Scientist: What surface does this 63-residue minibinder cover?

Colleague: A mostly helical face of a luciferase domain-containing protein from Streptosporangiaceae, with hydrophobic side chains in the middle and charges around the rim. All structures and binding outcomes here are computed, not measured.

Scientist: The target sequence is MLSRWRPVRDDSNMAVRAHTSDRSTEGVANVAAQLVRWPDLALKRTRRGLGFRSGGREIVRMPGDHTAELLLTTAVIDRWARVLTDCRRVTPGRDAGWVTMTIEGKADADLFLSLVSVAIKVNQASR

The starting binder is MSEEEEEEEKLFRLAFKLTFEALEFLFDPEEFEKLAKKLKEFFKKKKKNPGKFADFAYYILNN

Computed backbone of the complex, before any changes:
Amino acid sequence: MLSRWRPVRDDSNMAVRAHTSDRSTEGVANVAAQLVRWPDLALKRTRRGLGFRSGGREIVRMPGDHTAELLLTTAVIDRWARVLTDCRRVTPGRDAGWVTMTIEGKADADLFLSLVSVAIKVNQASR
Amino acid sequence: MSEEEEEEEKLFRLAFKLTFEALEFLFDPEEFEKLAKKLKEFFKKKKKNPGKFADFAYYILNN
């Protein structure tokens, strides 16, 4: 019914108006806001951006507003290799054992968060 | 179905698949079967809230 107000396929439906202004700020900031609630991670601000440590090791880096990096280890990356190659959403990082993701919206953020949940366990188990 | 909704579901299925394979990699077979069943049940019930999936994955992997 409300979608009839303008033959628009906007998700606005007359009631929506503020989401557009917040969309560009929901990149890594939204991810970080959720990660601070996880007890196994410690937030650390650096000159290069926010980072999160697990057991004293940095496993998450956020060098830009829409870029997140994650330490998964080579073992996990190798295990996931076929799936990651097919999806192209998660790419090899500059350092061994790291991957990179661009975080544009909520779906990207949610995927990255699930990867962090794995990374915490993997980096604990490898100790 | 909108293109945005298709992309969201694709990424949600990817999150499930990667978490499932991590469980298989990280846990012995008996524990894997228990945790995998819980993950499958959650995934089926919570298709509409991928953010809750990440919290659930964190819980089962790290508790």
């Amino acid at each position: 019914m409300l979608s009839r107000w303008r033959p628009v396929r906007d998700d606005s439906n007359m009631a929506v108006r503020a989401h557009t202004s917040d969309r560009s700020t929901e990149g890594v900031a939204n991810v970080a806001a959720q990660l601070v609630r996880w007890p196994d991670l410690a937030l650390k601000r650096t000159r290069r951006g926010l980072g999160f440590r697990s057991g004293g090791r940095e496993i998450v880096r956020m060098p830009g507003d829409h870029t997140a990096e994650l330490l998964l280890t080579t073992a996990v990356i190798d295990r996931w290799a076929r799936v990651l190659t097919d999806c192209r959403r998660v790419t090899p990082g500059r350092d061994a054992g790291w991957v990179t993701m661009t975080i544009e919206g909520k779906a990207d953020a949610d995927l990255f968060l699930s990867l962090v949940s794995v990374a915490i366990k993997v980096n604990q188990a490898s100790r | 179905m909108s293109e945005e909704e298709e992309e969201e579901e694709k990424l949600f299925r990817l999150a499930f698949k990667l978490t499932f394979e991590a469980l298989e990699f990280l846990f012995d077979p008996e524990e894997f079967e228990k945790l995998a069943k819980k993950l499958k049940e959650f995934f089926k019930k919570k298709k509409k809230n991928p953010g809750k999936f990440a919290d659930f994955a964190y819980y089962i992997l790290n508790n």

How do they meet?

Colleague: The binder's first helix lies along the target's Trp80, Val83, Leu111 and Val118. Its third helix covers the target's Ser114 and Ser117 and reaches Trp38.

Scientist: Take binder glutamate 7 to alanine, leucine 26 to phenylalanine and asparagine 62 to threonine. Glu7 pairs with target Arg89, Leu26 touches Lys121 and Val122, and Asn62 hydrogen-bonds to the backbone of Ser117 and Lys121. Does the binder hold on differently?

Colleague: Yes, its predicted hold is far weaker. The salt bridge goes and Thr62 touches only target Ile120, though Phe26 adds Ala125. No single change can be blamed.

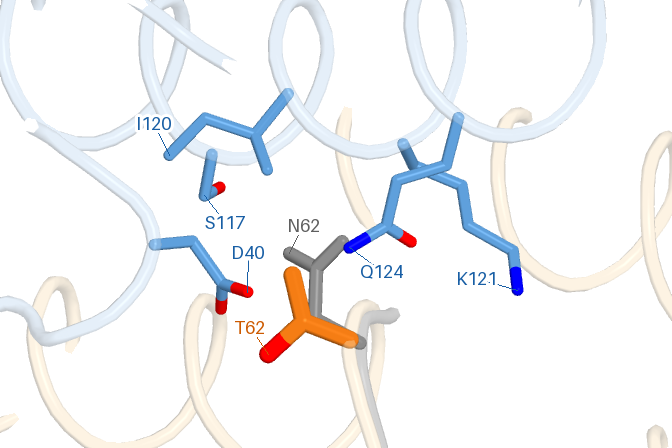
Asparagine 62 to threonine near target Ser117, Ile120 and Lys121, with the old side chain gray, the new one orange and target residues blue. Only one of the repeated predictions is pictured each time, with dashes for its possible hydrogen bonds; the text goes by what most predictions agree on, which may be fewer bonds.

Scientist: Is leucine 11 to isoleucine, phenylalanine 25 to lysine and tyrosine 58 to valine an upgrade? They touch the target's Arg89 and Ala107, Val76 and Arg79, and Trp38 and Asp40, respectively.

Colleague: No, a steep predicted downgrade, with no reliable placement on the target. Losing two aromatic rings and putting a positive charge near target Arg79 could both contribute.

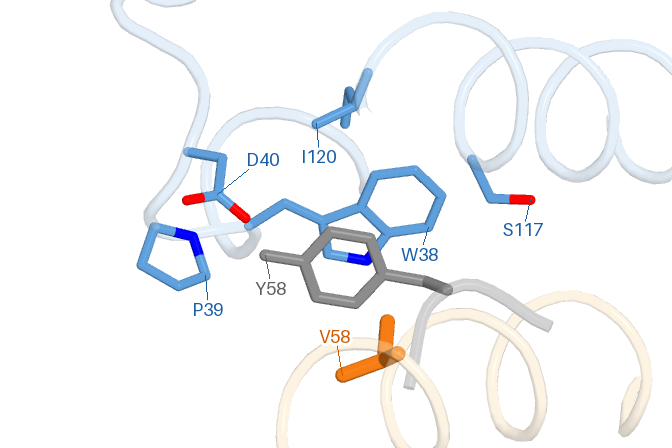
Tyrosine 58 to valine, overlaid on the earlier pose, near target Trp38 and Asp40.

Scientist: Could leucine 26 to lysine alone, against target Lys121 and Val122, boost binding?

Colleague: No, predicted binding falls sharply, and the binder finds no convincing position. Lysine probably spoils a hydrophobic contact while bringing its charge near the target's own lysine.

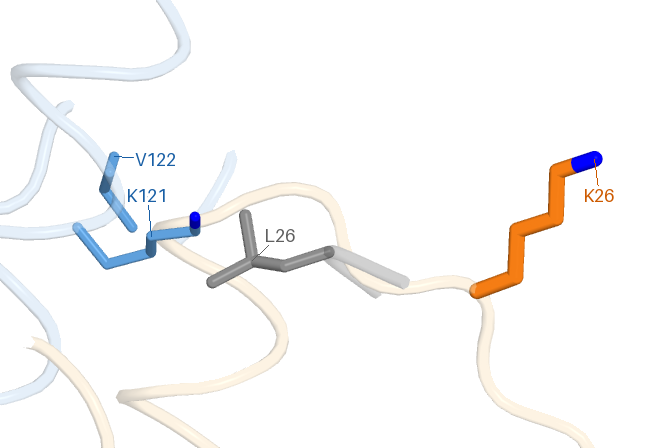
Leucine 26 to lysine, overlaid on the earlier pose, beside target Lys121 and Val122.

Scientist: Proline 50 to phenylalanine changes a binder loop residue resting on target Asp110. Stronger, weaker or no change?

Colleague: Stronger, in the prediction, so this becomes the best design so far. Phe50 reaches target Ala107 and Leu111 as well as Asp110. The ring plausibly covers hydrophobic surface that proline cannot reach.

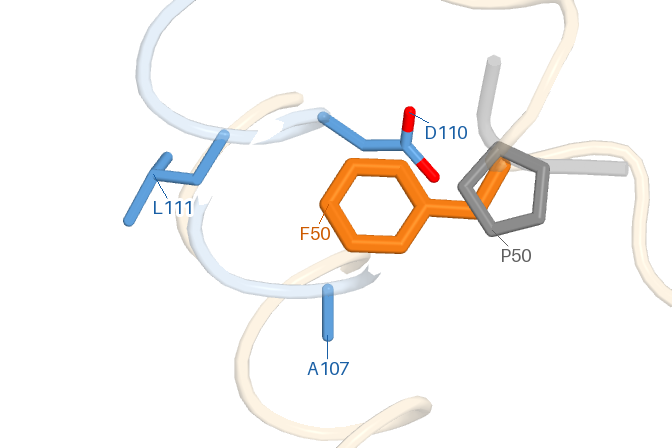
Proline 50 to phenylalanine beside target Ala107, Asp110 and Leu111.

Scientist: Would I regret ordering leucine 11 to tyrosine, leucine 14 to glycine and alanine 22 to leucine? Leu11 meets target Arg89 and Ala107, Leu14 meets Cys87 and Leu111, and Ala22 meets Val118.

Colleague: Probably. Predicted binding is far worse, with no dependable pose. Glycine removes a side chain and tends to loosen helices, while the larger residues may crowd the interface.

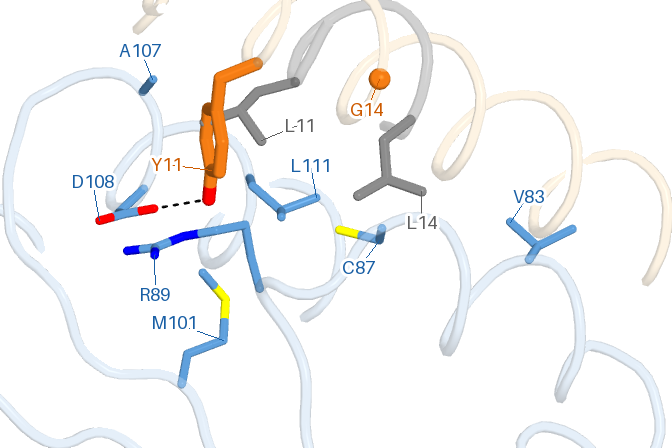
Leucine 11 to tyrosine and leucine 14 to glycine near target Cys87, Arg89 and Leu111.

Scientist: Would glutamate 7 to aspartate, phenylalanine 50 to methionine and asparagine 62 to aspartate improve our hit? That alters the contacts with target Arg89, the Ala107 patch and Ser117.

Colleague: No, it's a predicted setback. Asp7 loses the salt bridge, Met50 misses target Ala107, and Asp62 sits near target Asp40, where like charges may repel.

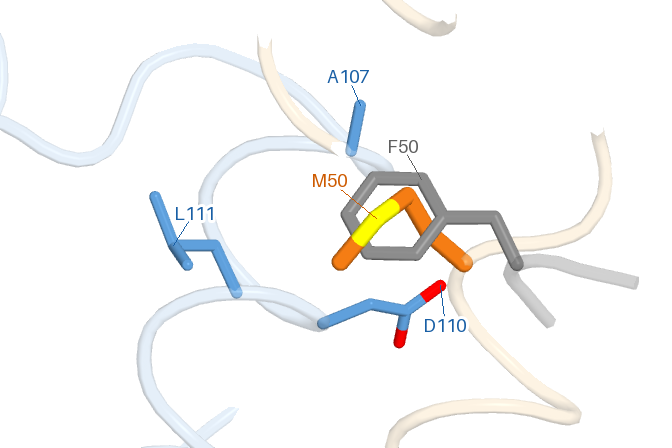
Phenylalanine 50 to methionine, with the old binder overlaid on the new pose, near target Ala107, Asp110 and Leu111.

Scientist: Asn62 still bonds to target Ser117 and touches Ile120. Does asparagine 62 to leucine alter the hold?

Colleague: Not really, it's predicted to be about the same. Leu62 lies against target Ser117, Ile120 and Lys121, so packing may make up for the lost hydrogen bond. We keep Asn62.

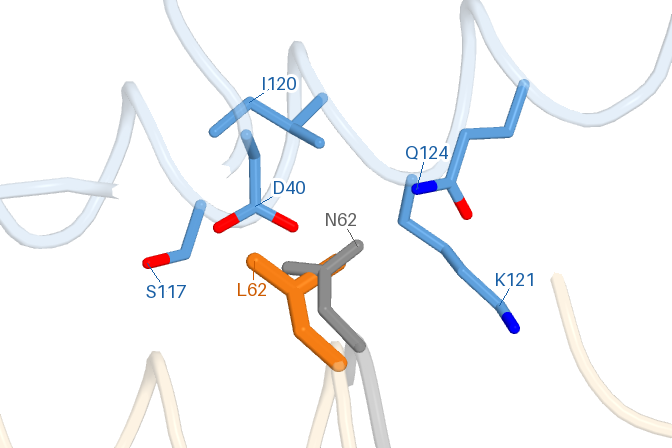
Asparagine 62 to leucine near target Ser117, Ile120 and Lys121.

Scientist: Is lysine 10 to glutamate an upgrade? Lys10 has no lasting contact with the target.

Colleague: No, a predicted sideways move, and it isn't kept. Glu10 only grazes target Arg89, probably too loosely for the opposite charges to help.

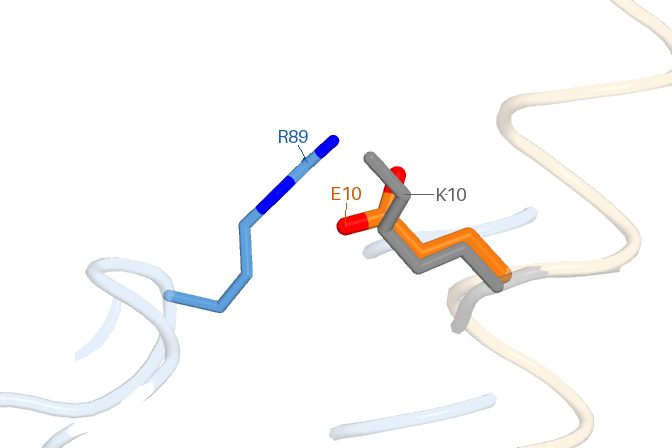
Lysine 10 to glutamate near target Arg89.

Scientist: Could phenylalanine 25 to leucine, phenylalanine 43 to tyrosine and asparagine 62 to leucine boost binding? Phe25 touches target Ala75, Val76 and Arg79, Phe43 is off the interface, and Asn62 bonds to Ser117.

Colleague: Yes, binding is predicted to improve, and all three carry forward in the best design so far. Leu25 keeps target Ala75 and Val76, Leu62 packs as it did alone, and Tyr43 stays clear. Binder Phe50 loses its contacts, while the backbone of Phe53 and Ala54 bonds to target Asp110. Leu62 alone was neutral, so the gain may lie with the others or the combination.

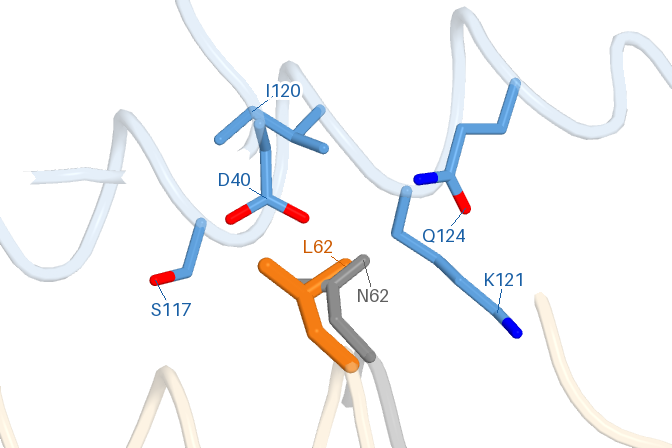
Asparagine 62 to leucine among target Asp40, Ser117, Ile120 and Lys121.

Scientist: How would you sort asparagine 49 to leucine, glycine 51 to alanine and tyrosine 58 to valine? Asn49 makes no steady contact, Gly51 skims target Asp110, and Tyr58 touches Trp5 and Trp38 and hydrogen-bonds to Asp40.

Colleague: As a weaker binder, by prediction. Val58 keeps only target Trp38, and the backbone bonds to Asp110 disappear. Valine lacks tyrosine's reach and hydroxyl, though the loop changes may also matter.

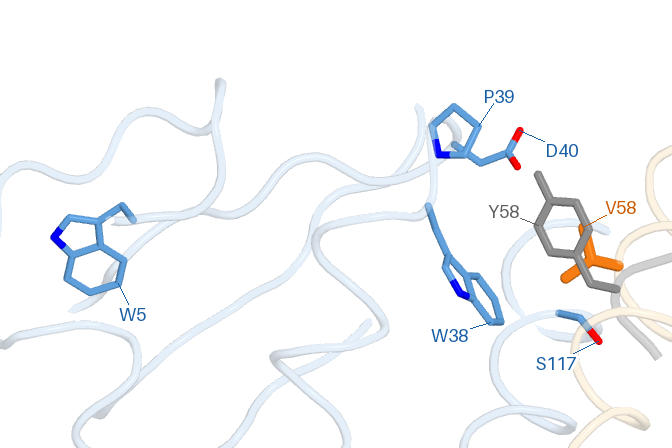
Tyrosine 58 to valine near target Trp5, Trp38 and Asp40.

Scientist: Would I regret phenylalanine 53 to methionine? Phe53 rests on target Ser114 and bonds to Asp110 through its backbone.

Colleague: Not really, predicted binding is unchanged. Met53 keeps both contacts, so the ring seems dispensable, but Phe53 stays.

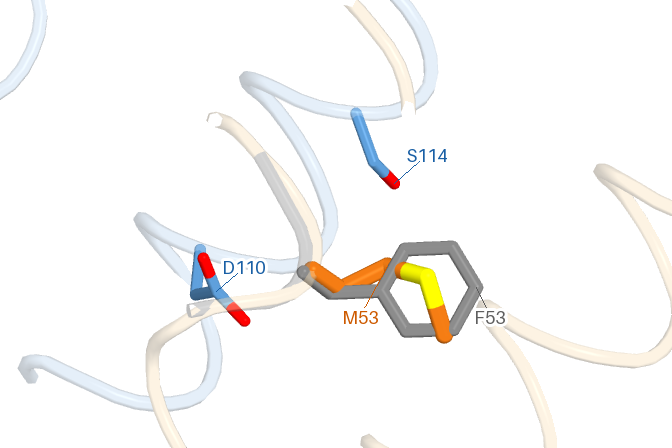
Phenylalanine 53 to methionine beside target Asp110 and Ser114.

Scientist: Would leucine 14 to phenylalanine, leucine 18 to phenylalanine and lysine 52 to glycine improve things? Leu14 touches target Cys87 and Leu111, Leu18 sits among Trp80, Val83, Leu84 and Leu115, and Lys52 brushes Asp110.

Colleague: No, a predicted setback. Phe18 adds target Cys87 and Leu111, but Phe14 moves off Leu111, and binder Glu21 and Glu24 lose their salt bridges to target Arg79. The rings may nudge the helix out of place.

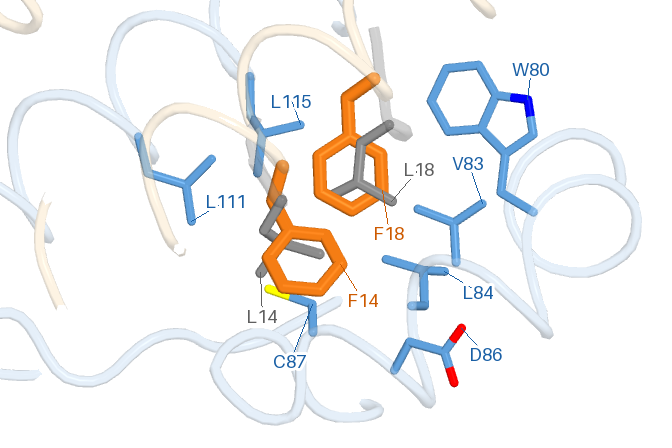
Leucines 14 and 18 to phenylalanine near target Trp80, Val83, Cys87 and Leu111.

Scientist: Does glutamate 7 to methionine, at the salt bridge with target Arg89, change the hold?

Colleague: Not really, the predicted hold is similar, and Glu7 stays. Met7 hardly reaches that arginine, which suggests the bridge contributes little.

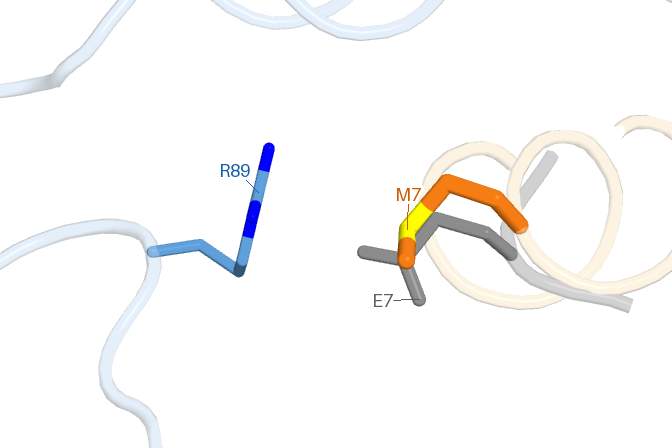
Glutamate 7 to methionine near target Arg89.

Scientist: Is leucine 14 to phenylalanine, lysine 17 to serine and lysine 45 to arginine an upgrade? Leu14 meets target Cys87 and Leu111, Lys17 lies on Val83, and Lys45 is off the interface.

Colleague: No, a large predicted downgrade. Phe14 spreads onto target Val83, Leu84 and Val90, while Ser17 scarcely reaches Val83. Binder Leu18 loses its backbone bond to target Trp80, and Glu21 its bridge to Arg79. Bulk at 14 is again a suspect, though never alone.

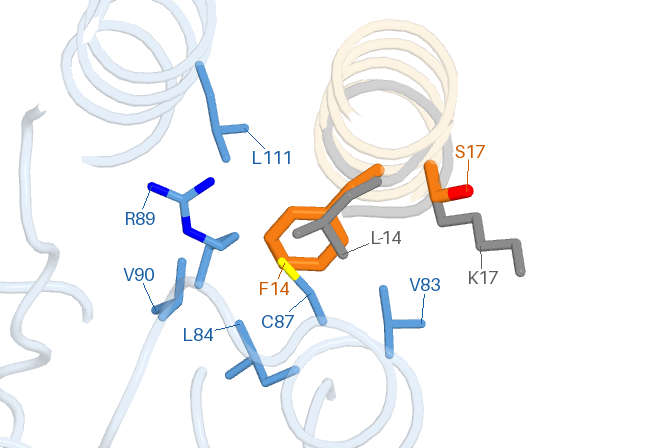
Leucine 14 to phenylalanine and lysine 17 to serine near target Val83, Cys87 and Leu111.

Scientist: Could glutamate 24 to aspartate, alanine 54 to serine and leucine 62 to tyrosine boost binding? Glu24 pairs with target Arg79, Ala54 touches Asp110 and Leu113, and Leu62 covers Ser117, Ile120 and Lys121.

Colleague: No, it's expected to reduce binding greatly. Asp24 keeps the bridge, and Tyr62 trades target Ser117 for Gln124 and a bond to the Lys121 backbone. Neither Ser54 nor Phe53 bonds to target Asp110, so the third helix may sit less well.

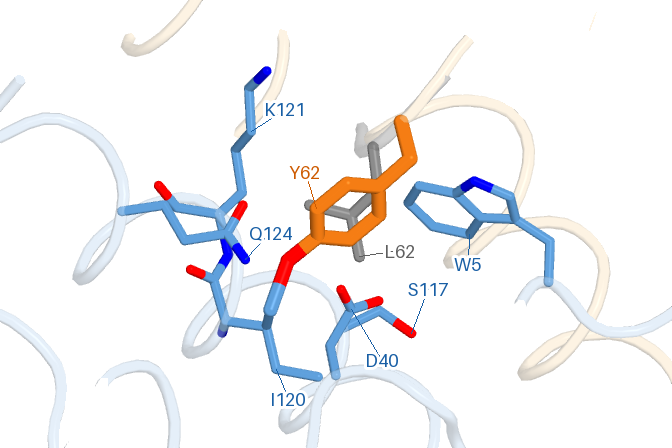
Leucine 62 to tyrosine near target Ile120, Lys121 and Gln124.

Scientist: Where would you put leucine 25 to alanine, leucine 26 to proline and alanine 54 to methionine? They touch the target's Ala75 and Val76, Lys121 and Val122, and Asp110 and Leu113, respectively.

Colleague: Among the far weaker predicted binders, without a trustworthy pose. Alanine offers less packing, proline disrupts helices, and methionine may not fit. Any could be responsible.

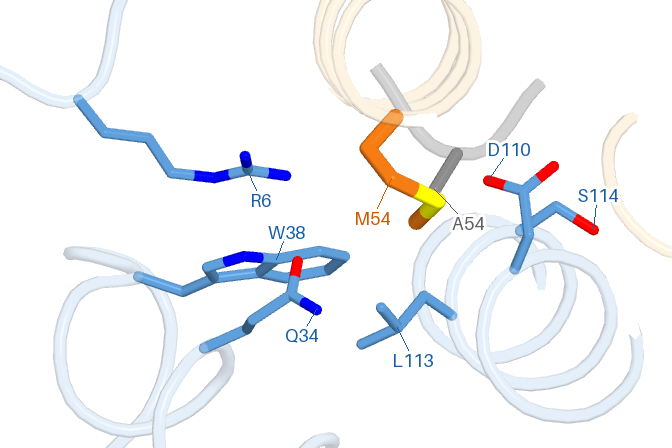
Alanine 54 to methionine, overlaid on the earlier pose, near target Asp110, Leu113 and Ser114.

Scientist: Would I regret alanine 22 to leucine, leucine 26 to methionine and phenylalanine 42 to leucine? Ala22 faces target Val118, Leu26 meets Lys121 and Val122, and Phe42 has no steady target contact.

Colleague: Probably, as predicted binding gets much worse and the binder shifts. Leu22 adds target Trp80, while Met26 loses Lys121. Extra bulk at 22 may pry the helix away, or Leu42 may disturb the binder's own packing.

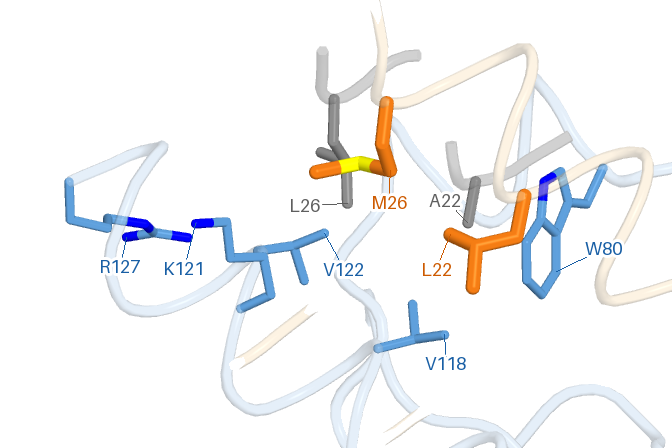
Alanine 22 to leucine and leucine 26 to methionine near target Trp80, Val118 and Val122.

Scientist: Would glutamate 7 to lysine, reversing the charge that pairs with target Arg89, improve our hit?

Colleague: No, a predicted lateral change, so it isn't kept. Lys7 sits near that arginine but bridges to target Asp108, and the effects may cancel. Position 7 looks tolerant, so it probably doesn't explain the earlier losses with alanine and aspartate.

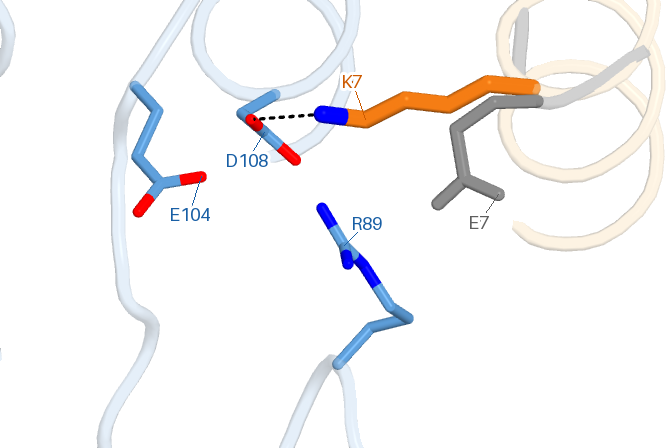
Glutamate 7 to lysine near target Arg89 and Asp108.

Scientist: With leucine 62 to tyrosine alone, against target Ser117, Ile120 and Lys121, does the binder hold differently?

Colleague: Yes, it's predicted to lose much of its hold. Tyr62 touches only target Ile120, and the backbone bonds from binder Phe53 and Ala54 to target Asp110 vanish. The ring seems too bulky here, and could account for the earlier Tyr62 variant's loss too.

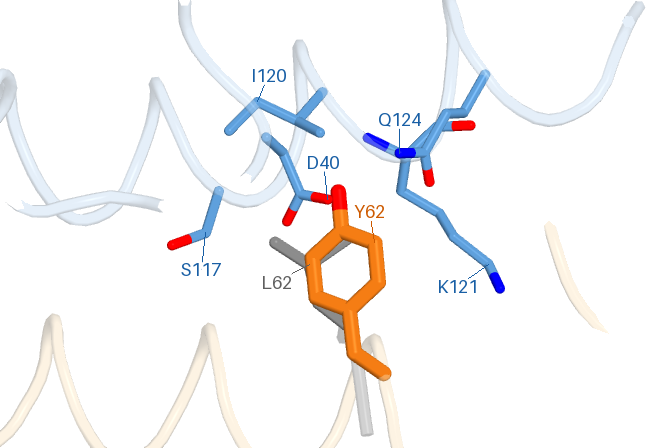
Leucine 62 to tyrosine near target Ser117, Ile120 and Lys121.

Scientist: Which design comes out best overall?

Colleague: The one with Leu25, Tyr43, Phe50 and Leu62. It's predicted to bind far better than the start, with a confidently modelled interface. Its sequence is MSEEEEEEEKLFRLAFKLTFEALELLFDPEEFEKLAKKLKEFYKKKKKNFGKFADFAYYILLN

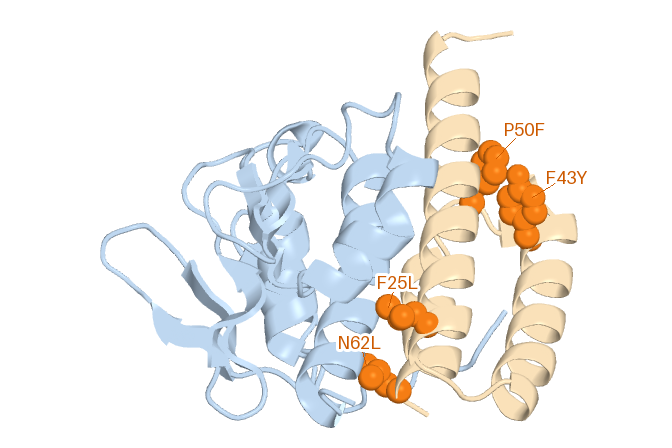
The final complex, with the target pale blue, the binder pale orange and side chains that differ from the start as orange spheres.

Scientist: So what does this target want from a binder?

Colleague: The predictions favor closely fitting hydrophobic side chains along the first helix: leucines at binder positions 11, 14, 18, 25 and 26, with a small alanine at 22 and glutamates at 21 and 24 facing target Arg79. On the third helix they favor Ala54 by target Asp110, Tyr58 spanning Trp38 and Asp40, and leucine at 62. Most of those preferences rest on grouped changes. Phenylalanine at 50 helps on its own, although its contacts don't persist in the final model, and positions 7, 10 and 53 have some latitude.

The clearest things to avoid are lysine at 26 and tyrosine at 62. More tentatively, the predictions discourage extra bulk at 14, 18 and 22, valine at 58, and a negative charge near target Asp40.